Mutating an antibody Fv against a Streptomyces barrel protein

The target was an allene oxide cyclase barrel-like domain-containing protein from Streptomyces.

Target sequence: MLRYLSVGKGFQLFAQEDGKTTLGDHFVFHDDLQDADGTVVGRDAGVCTLASDRSYQLNVTMELPGGCVTAQGFVENELGLLAVTGGTEIYRQVRGDVRIGKSGEEGLDVTLRITGVLAP

Starting Fv, with the heavy and light chains each numbered sequentially: VH: QVQLLQSGAELVRPGSSVKISCKASGYTFTSRFMHWVKQRPGQGLEWIGQIDPEDGDTHYNGNFRDKATLTADKSSSTAYMHLSSLTSEDSAVYFCARANSHFFALYYWGQGTLVTVSA VL: DIQMTQSPASLSVSVGETVTITCRASENVFLGLIWYQQKQGKSPQLLVYAYENRRDGVPSRFSGSGSGTQYSLKINSLQSEDFGSYYCQHSASYPSTFGAGTKLEIK

The predicted pose of the binder on its target:
Amino acid sequence: MLRYLSVGKGFQLFAQEDGKTTLGDHFVFHDDLQDADGTVVGRDAGVCTLASDRSYQLNVTMELPGGCVTAQGFVENELGLLAVTGGTEIYRQVRGDVRIGKSGEEGLDVTLRITGVLAP
Amino acid sequence: QVQLLQSGAELVRPGSSVKISCKASGYTFTSRFMHWVKQRPGQGLEWIGQIDPEDGDTHYNGNFRDKATLTADKSSSTAYMHLSSLTSEDSAVYFCARANSHFFALYYWGQGTLVTVSA
Amino acid sequence: DIQMTQSPASLSVSVGETVTITCRASENVFLGLIWYQQKQGKSPQLLVYAYENRRDGVPSRFSGSGSGTQYSLKINSLQSEDFGSYYCQHSASYPSTFGAGTKLEIK
């Protein structure tokens, strides 16, 4: 189980000009991932494609010590459970999920519940 | 416990410059963006720009790109805003404010620094 | 730039009344919509972020709502401490911008 505090570093919404629908709008983001000591140990980037006023499909790549992990899922209201879709390097055989939850008002808790991490 | 303590009020002459400080405590200074906001007397809020204290990266409101310069000192946990070529239009209260993690809402605000530009 | 049109500019109401302040964005700002309260002589205070999420410690009489380009802050059963100015802000793109503000006066 790997736990990080996700801290936003960039966010941009791309939406249709006339506002007739949110379906198909998207926003892009990138974050730092901090350990329990507040040290930046990784980063992530991704895209959210809006499905409704309150929901979106999330695709993210997490750059971690030793390699990358990719995940995706359907998210409502800031909280989500993402399926791990792949990895690189020591993570190339990983299986599991990523839980995103609130960490008070200071950030998002990102918890990777994964198996198959290889020795470096 | 998060605190942003700004430097004191400034009375300055037109054409001069001023540097406002914002000392952060109660959190890891480099972990969040610092924003700066202008409020002219009796008027609303105007976003000046932001800085990432970790690497010094900045984004400015275009109206302030030639007016404000944002810097940060990691060793003292202090953000700075330098305002140049001051005119009466620059007379305002200036706030530093720390963003949250992902929606960039300004959770914590300094007390404000009054800058008065007069002859 | 995204423009935030906030209304009304001012409002005089009595304690116990319910008010709604609106903010219209020139483009969709979805999760980037934020509300602040500023009492005279004080720094702004965050009330609501991501259009509907109250900051911890903000009374439940404050509620945010909206979608796309249209957003509202509702204050149920006004208290005497609720007077002041209210601002919306977007953080959906650079530059971030604020609405012009709503001055809430209690009579």

Every structure and binding outcome described here was predicted by computation, and none was measured in an experiment.

The first mutant, heavy Asp52Gln/light Phe30Arg, was predicted to be a weaker binder than the starting design, which served as the template. Heavy Asp52 had formed a salt bridge with target Lys9, while light Phe30 had rested against target Phe27, Leu50, Asp53 and Arg54. Glutamine removed the charge from the first site, and arginine brought a charge to the partly hydrophobic second. The mutant could not be placed on the target reliably, so its contacts were unknown, and either mutation could have been responsible. Neither was kept.

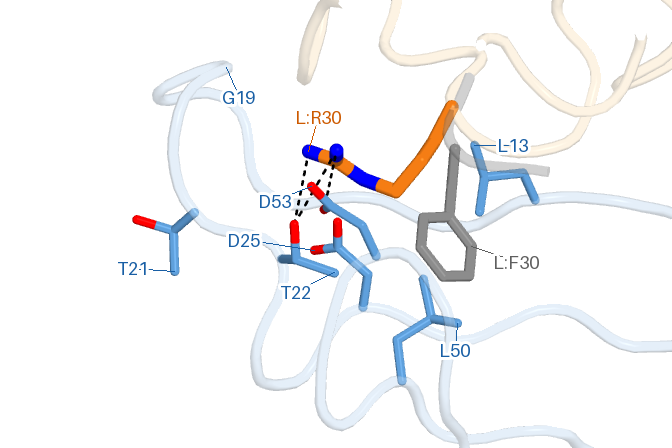
Light Phe30Arg, with the old side chain in gray, the new one in orange, and target residues including Leu13, Asp25, Leu50 and Asp53 in blue. These views use one predicted model apiece and draw its polar contacts as dashes; the text counts only contacts that most of the models share.

For heavy Phe103His, predicted binding was lower. The phenylalanine, in CDR-H3, had lain against target Glu78. Histidine might seem a natural partner for a glutamate, but the mutant had no dependable binding geometry. The site may have needed the broader surface of a six-membered ring, although there were no new contacts to confirm this. The template was unchanged.

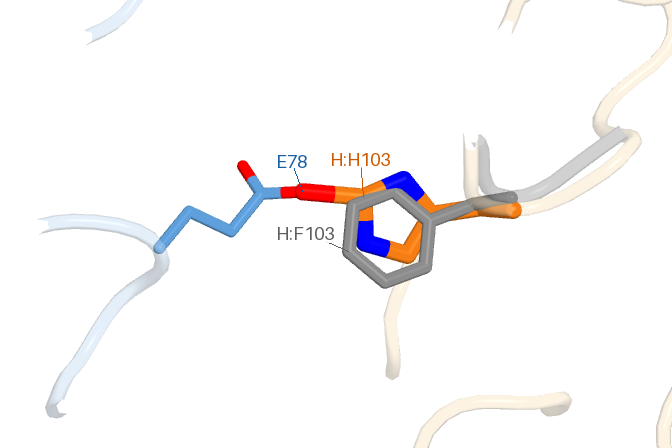
Heavy Phe103His beside target Glu78.

The light Ala92Leu mutant was predicted to gain affinity. The alanine, in CDR-L3, had touched target Leu13 and shared a backbone hydrogen bond with it. Leucine reached target Phe11 instead. Next to it, light Ser93 gained a hydrogen bond to target Gln12, while heavy Phe104 lost contact with target Lys9. The larger aliphatic side chain probably covered this hydrophobic part of the target more fully than a methyl group could. This mutant became the template.

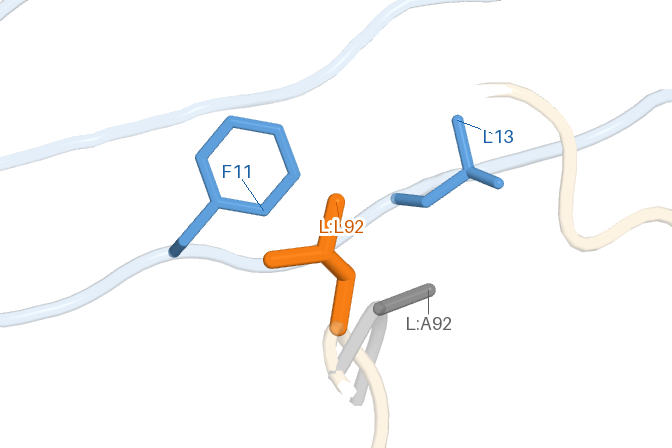
Light Ala92Leu with target Phe11 and Leu13.

With heavy His102Val, the modelled association seemed to deteriorate. In CDR-H3, the histidine had hydrogen-bonded to target Ser6 and Asp31 and fitted against Ser6, Val7, Gly8 and Leu108. Valine touched only target Ser103 and Leu108, and a few light chain contacts also rearranged. A short hydrocarbon side chain cannot replace the hydrogen bonds of an imidazole, and their loss, along with the fit against the strand, was the likely cost. Histidine was retained.

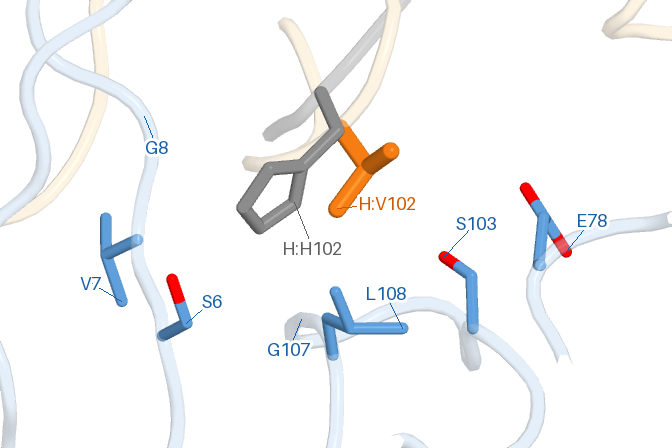
Heavy His102Val among target residues including Ser6, Val7, Gly8, Ser103 and Leu108.

Heavy Leu106Phe was evaluated next, and the computed verdict was neutral. Neither side chain made a lasting contact with the target from this CDR-H3 position, so the added ring apparently had nothing to engage. Light Leu31 lost its contact with target Phe27 at no evident cost. The template kept its leucine.

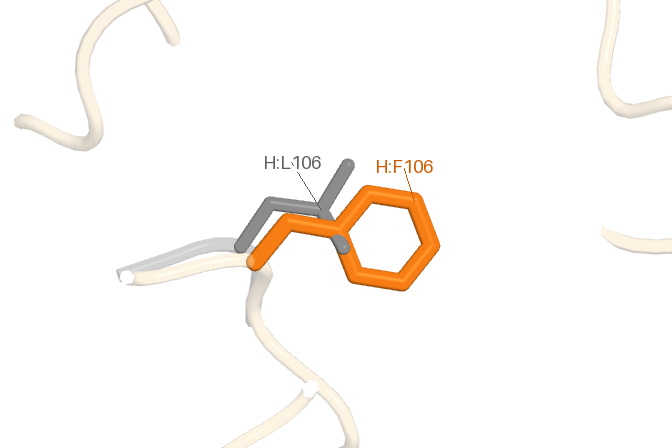
Heavy Leu106Phe, with no target residue near enough to be shown.

As a variant of the template, light Phe30Leu/Glu52Asp was predicted to be about as effective a binder. Light Phe30, in CDR-L1, had contacted target Leu50, Asp53 and Arg54, whereas leucine contacted Thr22 and Leu50. In CDR-L2, aspartate preserved the salt bridge that glutamate had made with target Arg54. Each mutation conserved the character of its site, one hydrophobic and one acidic, which plausibly explained the similar result. Neither was carried forward.

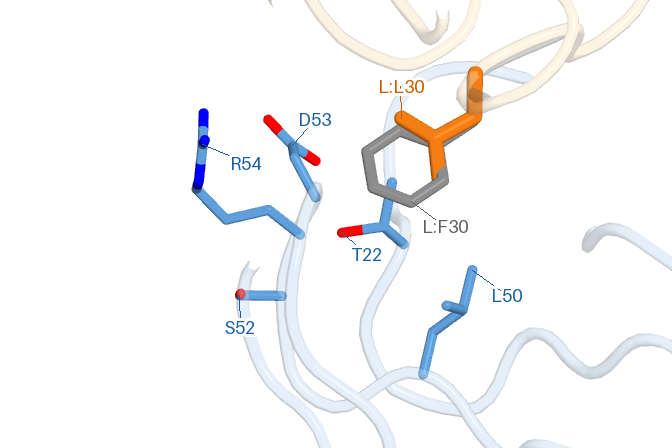
Light Phe30Leu with target Thr22, Leu50, Ser52, Asp53 and Arg54.

For heavy Phe103Tyr/light Gly32Arg, predicted binding was higher. Tyrosine kept the ring against target Glu78 and added a hydrogen bond to it, as suits a hydroxyl beside a carboxylate. In CDR-L1, where glycine had made no persistent contact, arginine lay against target Phe11. The binder also shifted on the target. Heavy Thr28, His102 and Tyr107 gained hydrogen bonds to the target backbone at Asp37, Ser6 and Glu105, respectively. Heavy His102 lost its bond to target Asp31, and heavy Arg32 let go of target Val7 and the Glu106 backbone. Because the mutations arrived together, the gain could not be assigned to either. Both entered the template.

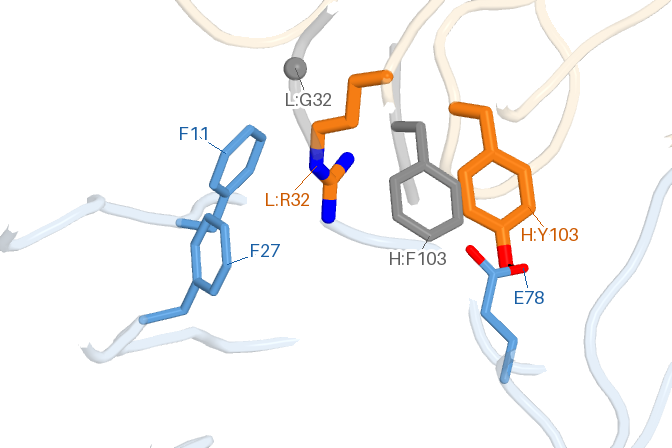
Heavy Phe103Tyr/light Gly32Arg with target Phe11, Phe27 and Glu78.

The heavy Ser101Arg/light Tyr51Gly mutant was predicted to lose affinity. Heavy Ser101, in CDR-H3, had sat against target Val7 and hydrogen-bonded to the target backbone at Ser6, Gly8 and Glu106. Arginine touched target Ser6, Val7 and Gly107 but kept only the bond to Ser6, and neighboring heavy His102 drew away from target Val7 and Gly8. In CDR-L2, glycine removed the hydrogen bond from light Tyr51 to target Arg54. New light chain contacts at target Gly19 and Thr21 did not compensate. Crowding by the arginine was one plausible cause and the missing tyrosine another, and both mutations were discarded.

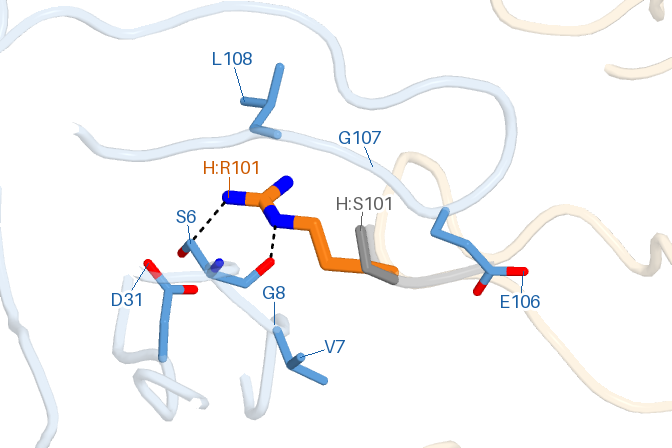
Heavy Ser101Arg among target residues including Ser6, Val7, Gly8, Glu106 and Gly107.

With heavy Ser101Trp alone, the modelled association appeared to weaken. Tryptophan spread across target Glu78, Glu106, Gly107 and Leu108 but made none of the hydrogen bonds seen with serine. Heavy His102 also lost its hold on target Ser6, although heavy Arg32 and Asn100 gained bonds to the target backbone. Both large replacements had thus disturbed the adjacent histidine, suggesting that a small residue let CDR-H3 approach the target strand closely. Serine stayed in the template.

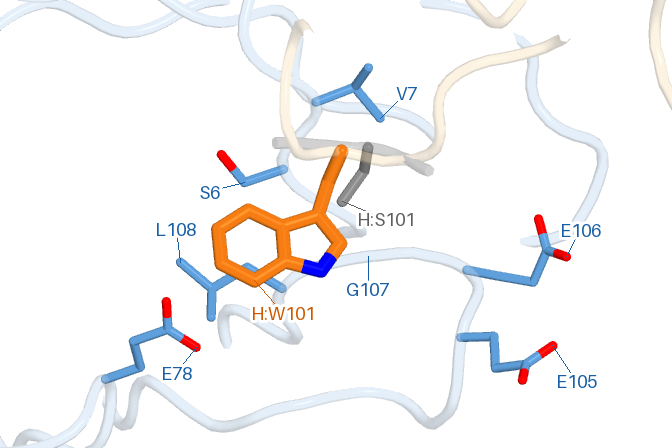
Heavy Ser101Trp among target residues including Ser6, Glu78, Glu106, Gly107 and Leu108.

For heavy Arg32Lys, the computed verdict was a large loss. The arginine, in CDR-H1, had made a salt bridge with target Glu106 and a hydrogen bond to target Gln34. Lysine kept only the salt bridge. Hydrogen bonds from heavy Ser101 and Tyr107 to the target backbone at Glu106 and Glu105 also disappeared. Positive charge was evidently not sufficient, and a flat, hydrogen-bonding group may have seated this region better than a flexible amine. The mutation was not kept.

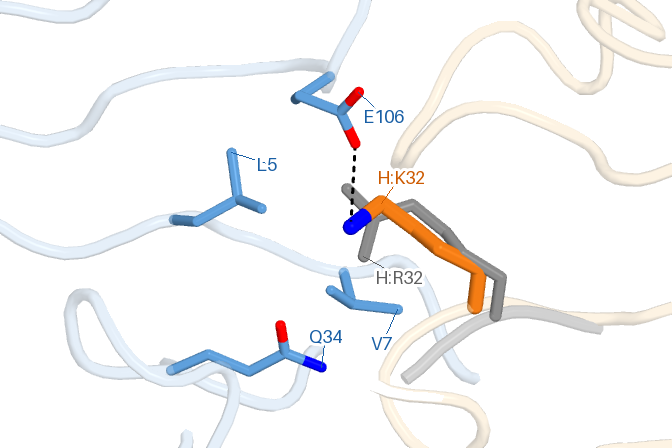
Heavy Arg32Lys with target Leu5, Val7, Gln34 and Glu106.

Heavy Tyr107Ala was predicted to bind about as well as the template. This CDR-H3 tyrosine had covered target Glu105 and Glu106 and hydrogen-bonded to the Glu105 backbone, whereas alanine only grazed Glu105. However, heavy Asn100 picked up a bond to that backbone, and both it and light Tyr49 came into contact with the same glutamate. Other residues therefore seemed able to stand in for the lost ring. The template was unchanged.

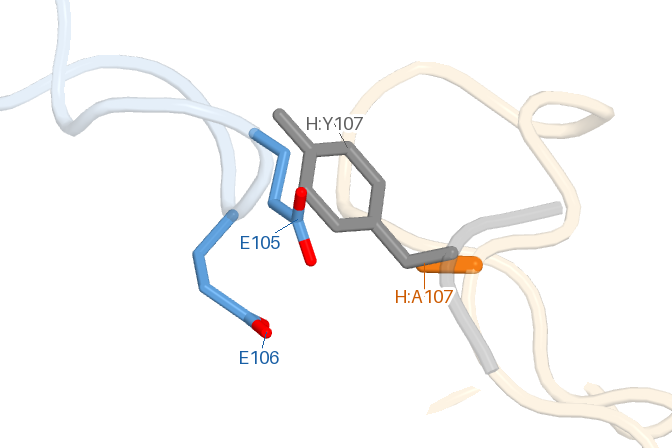
Heavy Tyr107Ala beside target Glu105 and Glu106.

For heavy Asn100Gln, predicted binding was steady. Both amides rested against target Glu106 from CDR-H3, so the extra methylene group appeared to be tolerated without adding anything. Heavy Phe104 gained a contact with target Gly8, while heavy His102 lost those with target Val7 and Gly8. Asparagine was retained.

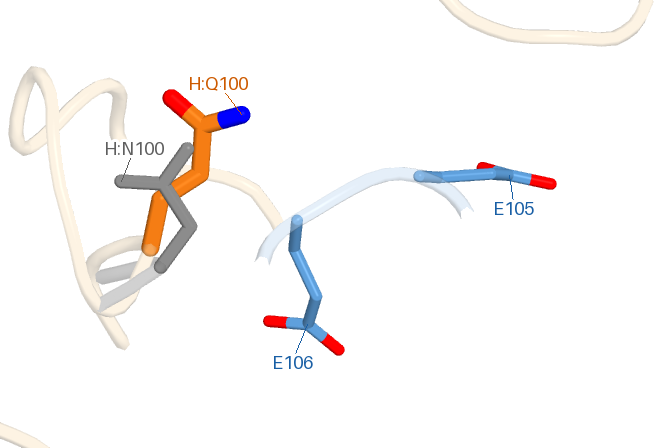
Heavy Asn100Gln beside target Glu105 and Glu106.

The heavy Arg32Tyr mutant was predicted to gain affinity. Tyrosine gave up the salt bridge with target Glu106 and the hydrogen bond to Gln34. It instead lay against target Val7 and Glu106 and bonded to the Glu106 backbone. Heavy Ser31 took over the bond to target Gln34, and heavy Arg98 and Asn100 engaged target Glu105. Some other interactions were lost, including the salt bridge from heavy Arg98 to target Glu106. Taken with the lysine result, this suggested that shape and hydrogen bonding mattered more at heavy position 32 than charge. This mutant became the template.

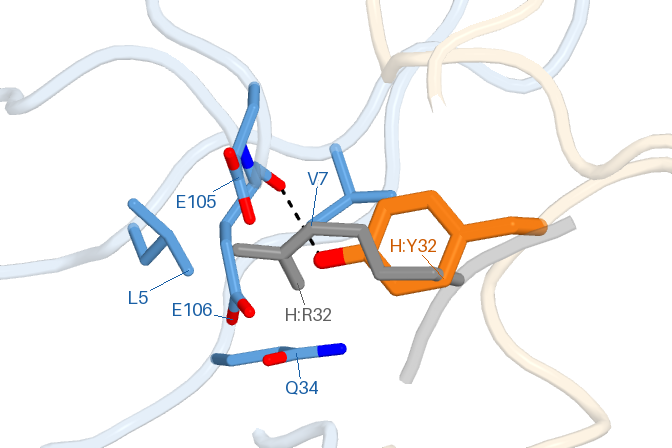
Heavy Arg32Tyr with target Leu5, Val7, Gln34, Glu105 and Glu106.

With light Arg32Glu, the modelled association seemed to deteriorate sharply. Arginine had lain against target Phe11, whereas glutamate lost that contact and placed its negative charge near target Glu78. Heavy His102 also parted from target Ser6, and new salt bridges to target Glu105 and Glu106 did not make up the difference. Repulsion between the carboxylates, together with the lost contact on the aromatic ring, was the likely explanation. Arginine stayed in the template.

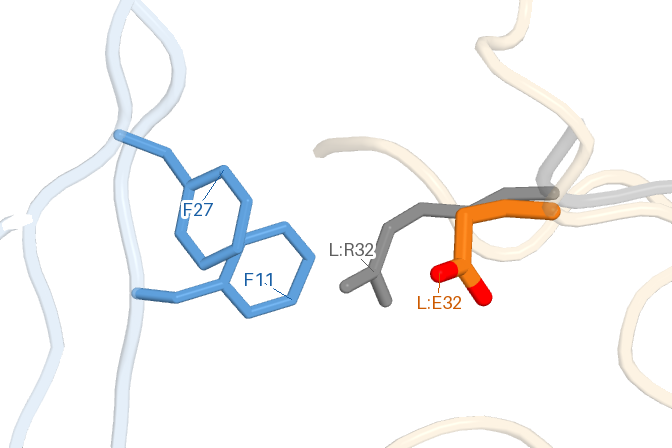
Light Arg32Glu with target Phe11 and Phe27.

Heavy Phe104Leu/light Tyr51Phe received a neutral computed verdict. In CDR-H3, leucine contacted target Phe11 as phenylalanine had, and in CDR-L2 either ring only brushed target Arg54. The backbone of heavy Thr30 gained a hydrogen bond to target Lys9, while heavy Ser101 lost one to target Gly8. The result suggested that heavy position 104 could meet target Phe11 without being aromatic, and that the light Tyr51 hydroxyl contributed little in this template. Neither mutation was adopted.

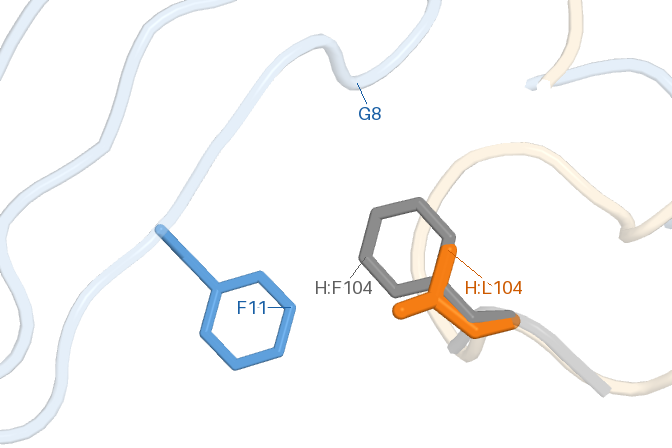
Heavy Phe104Leu with target Gly8 and Phe11.

The best design overall carried heavy Arg32Tyr/Phe103Tyr and light Gly32Arg/Ala92Leu. It was predicted to bind far better than the starting Fv, and its interface was modelled with confidence.

Final sequence: VH: QVQLLQSGAELVRPGSSVKISCKASGYTFTSYFMHWVKQRPGQGLEWIGQIDPEDGDTHYNGNFRDKATLTADKSSSTAYMHLSSLTSEDSAVYFCARANSHYFALYYWGQGTLVTVSA VL: DIQMTQSPASLSVSVGETVTITCRASENVFLRLIWYQQKQGKSPQLLVYAYENRRDGVPSRFSGSGSGTQYSLKINSLQSEDFGSYYCQHSLSYPSTFGAGTKLEIK

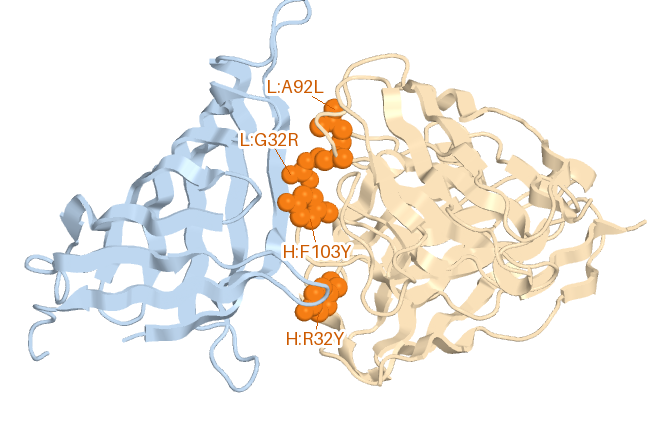
The final complex, with the target in pale blue, the binder in pale orange and the side chains that differ from the start as orange spheres.

The predictions favored a binder that held CDR-H3 close to the target strand from Ser6 to Gly8. A small serine at heavy position 101 bonded to the target backbone, and histidine at heavy 102 bonded to target Ser6, Asp31 and Ser103. On either side, tyrosines combined a flat surface with hydrogen bonding, at heavy 32 against target Val7 and Glu106 and at heavy 103 against target Glu78. The latter was favored in combination with light Arg32, which lay on target Phe11. The hydrophobic patch of target Phe11, Leu13, Phe27 and Leu50 suited nonpolar side chains at light 92, light 30 and heavy 104. Heavy Asp52 kept its salt bridge with target Lys9, although its contribution was never tested alone.

The predictions disfavored bulk at heavy 101, valine at heavy 102 and histidine at heavy 103, and most strongly lysine at heavy 32 and glutamate at light 32, near target Glu78. They were largely indifferent to the mutations tried at heavy 100, 106 and 107. Around the acidic target loop at Glu105 and Glu106, they appeared to favor close packing and hydrogen bonds to the backbone over additional salt bridges.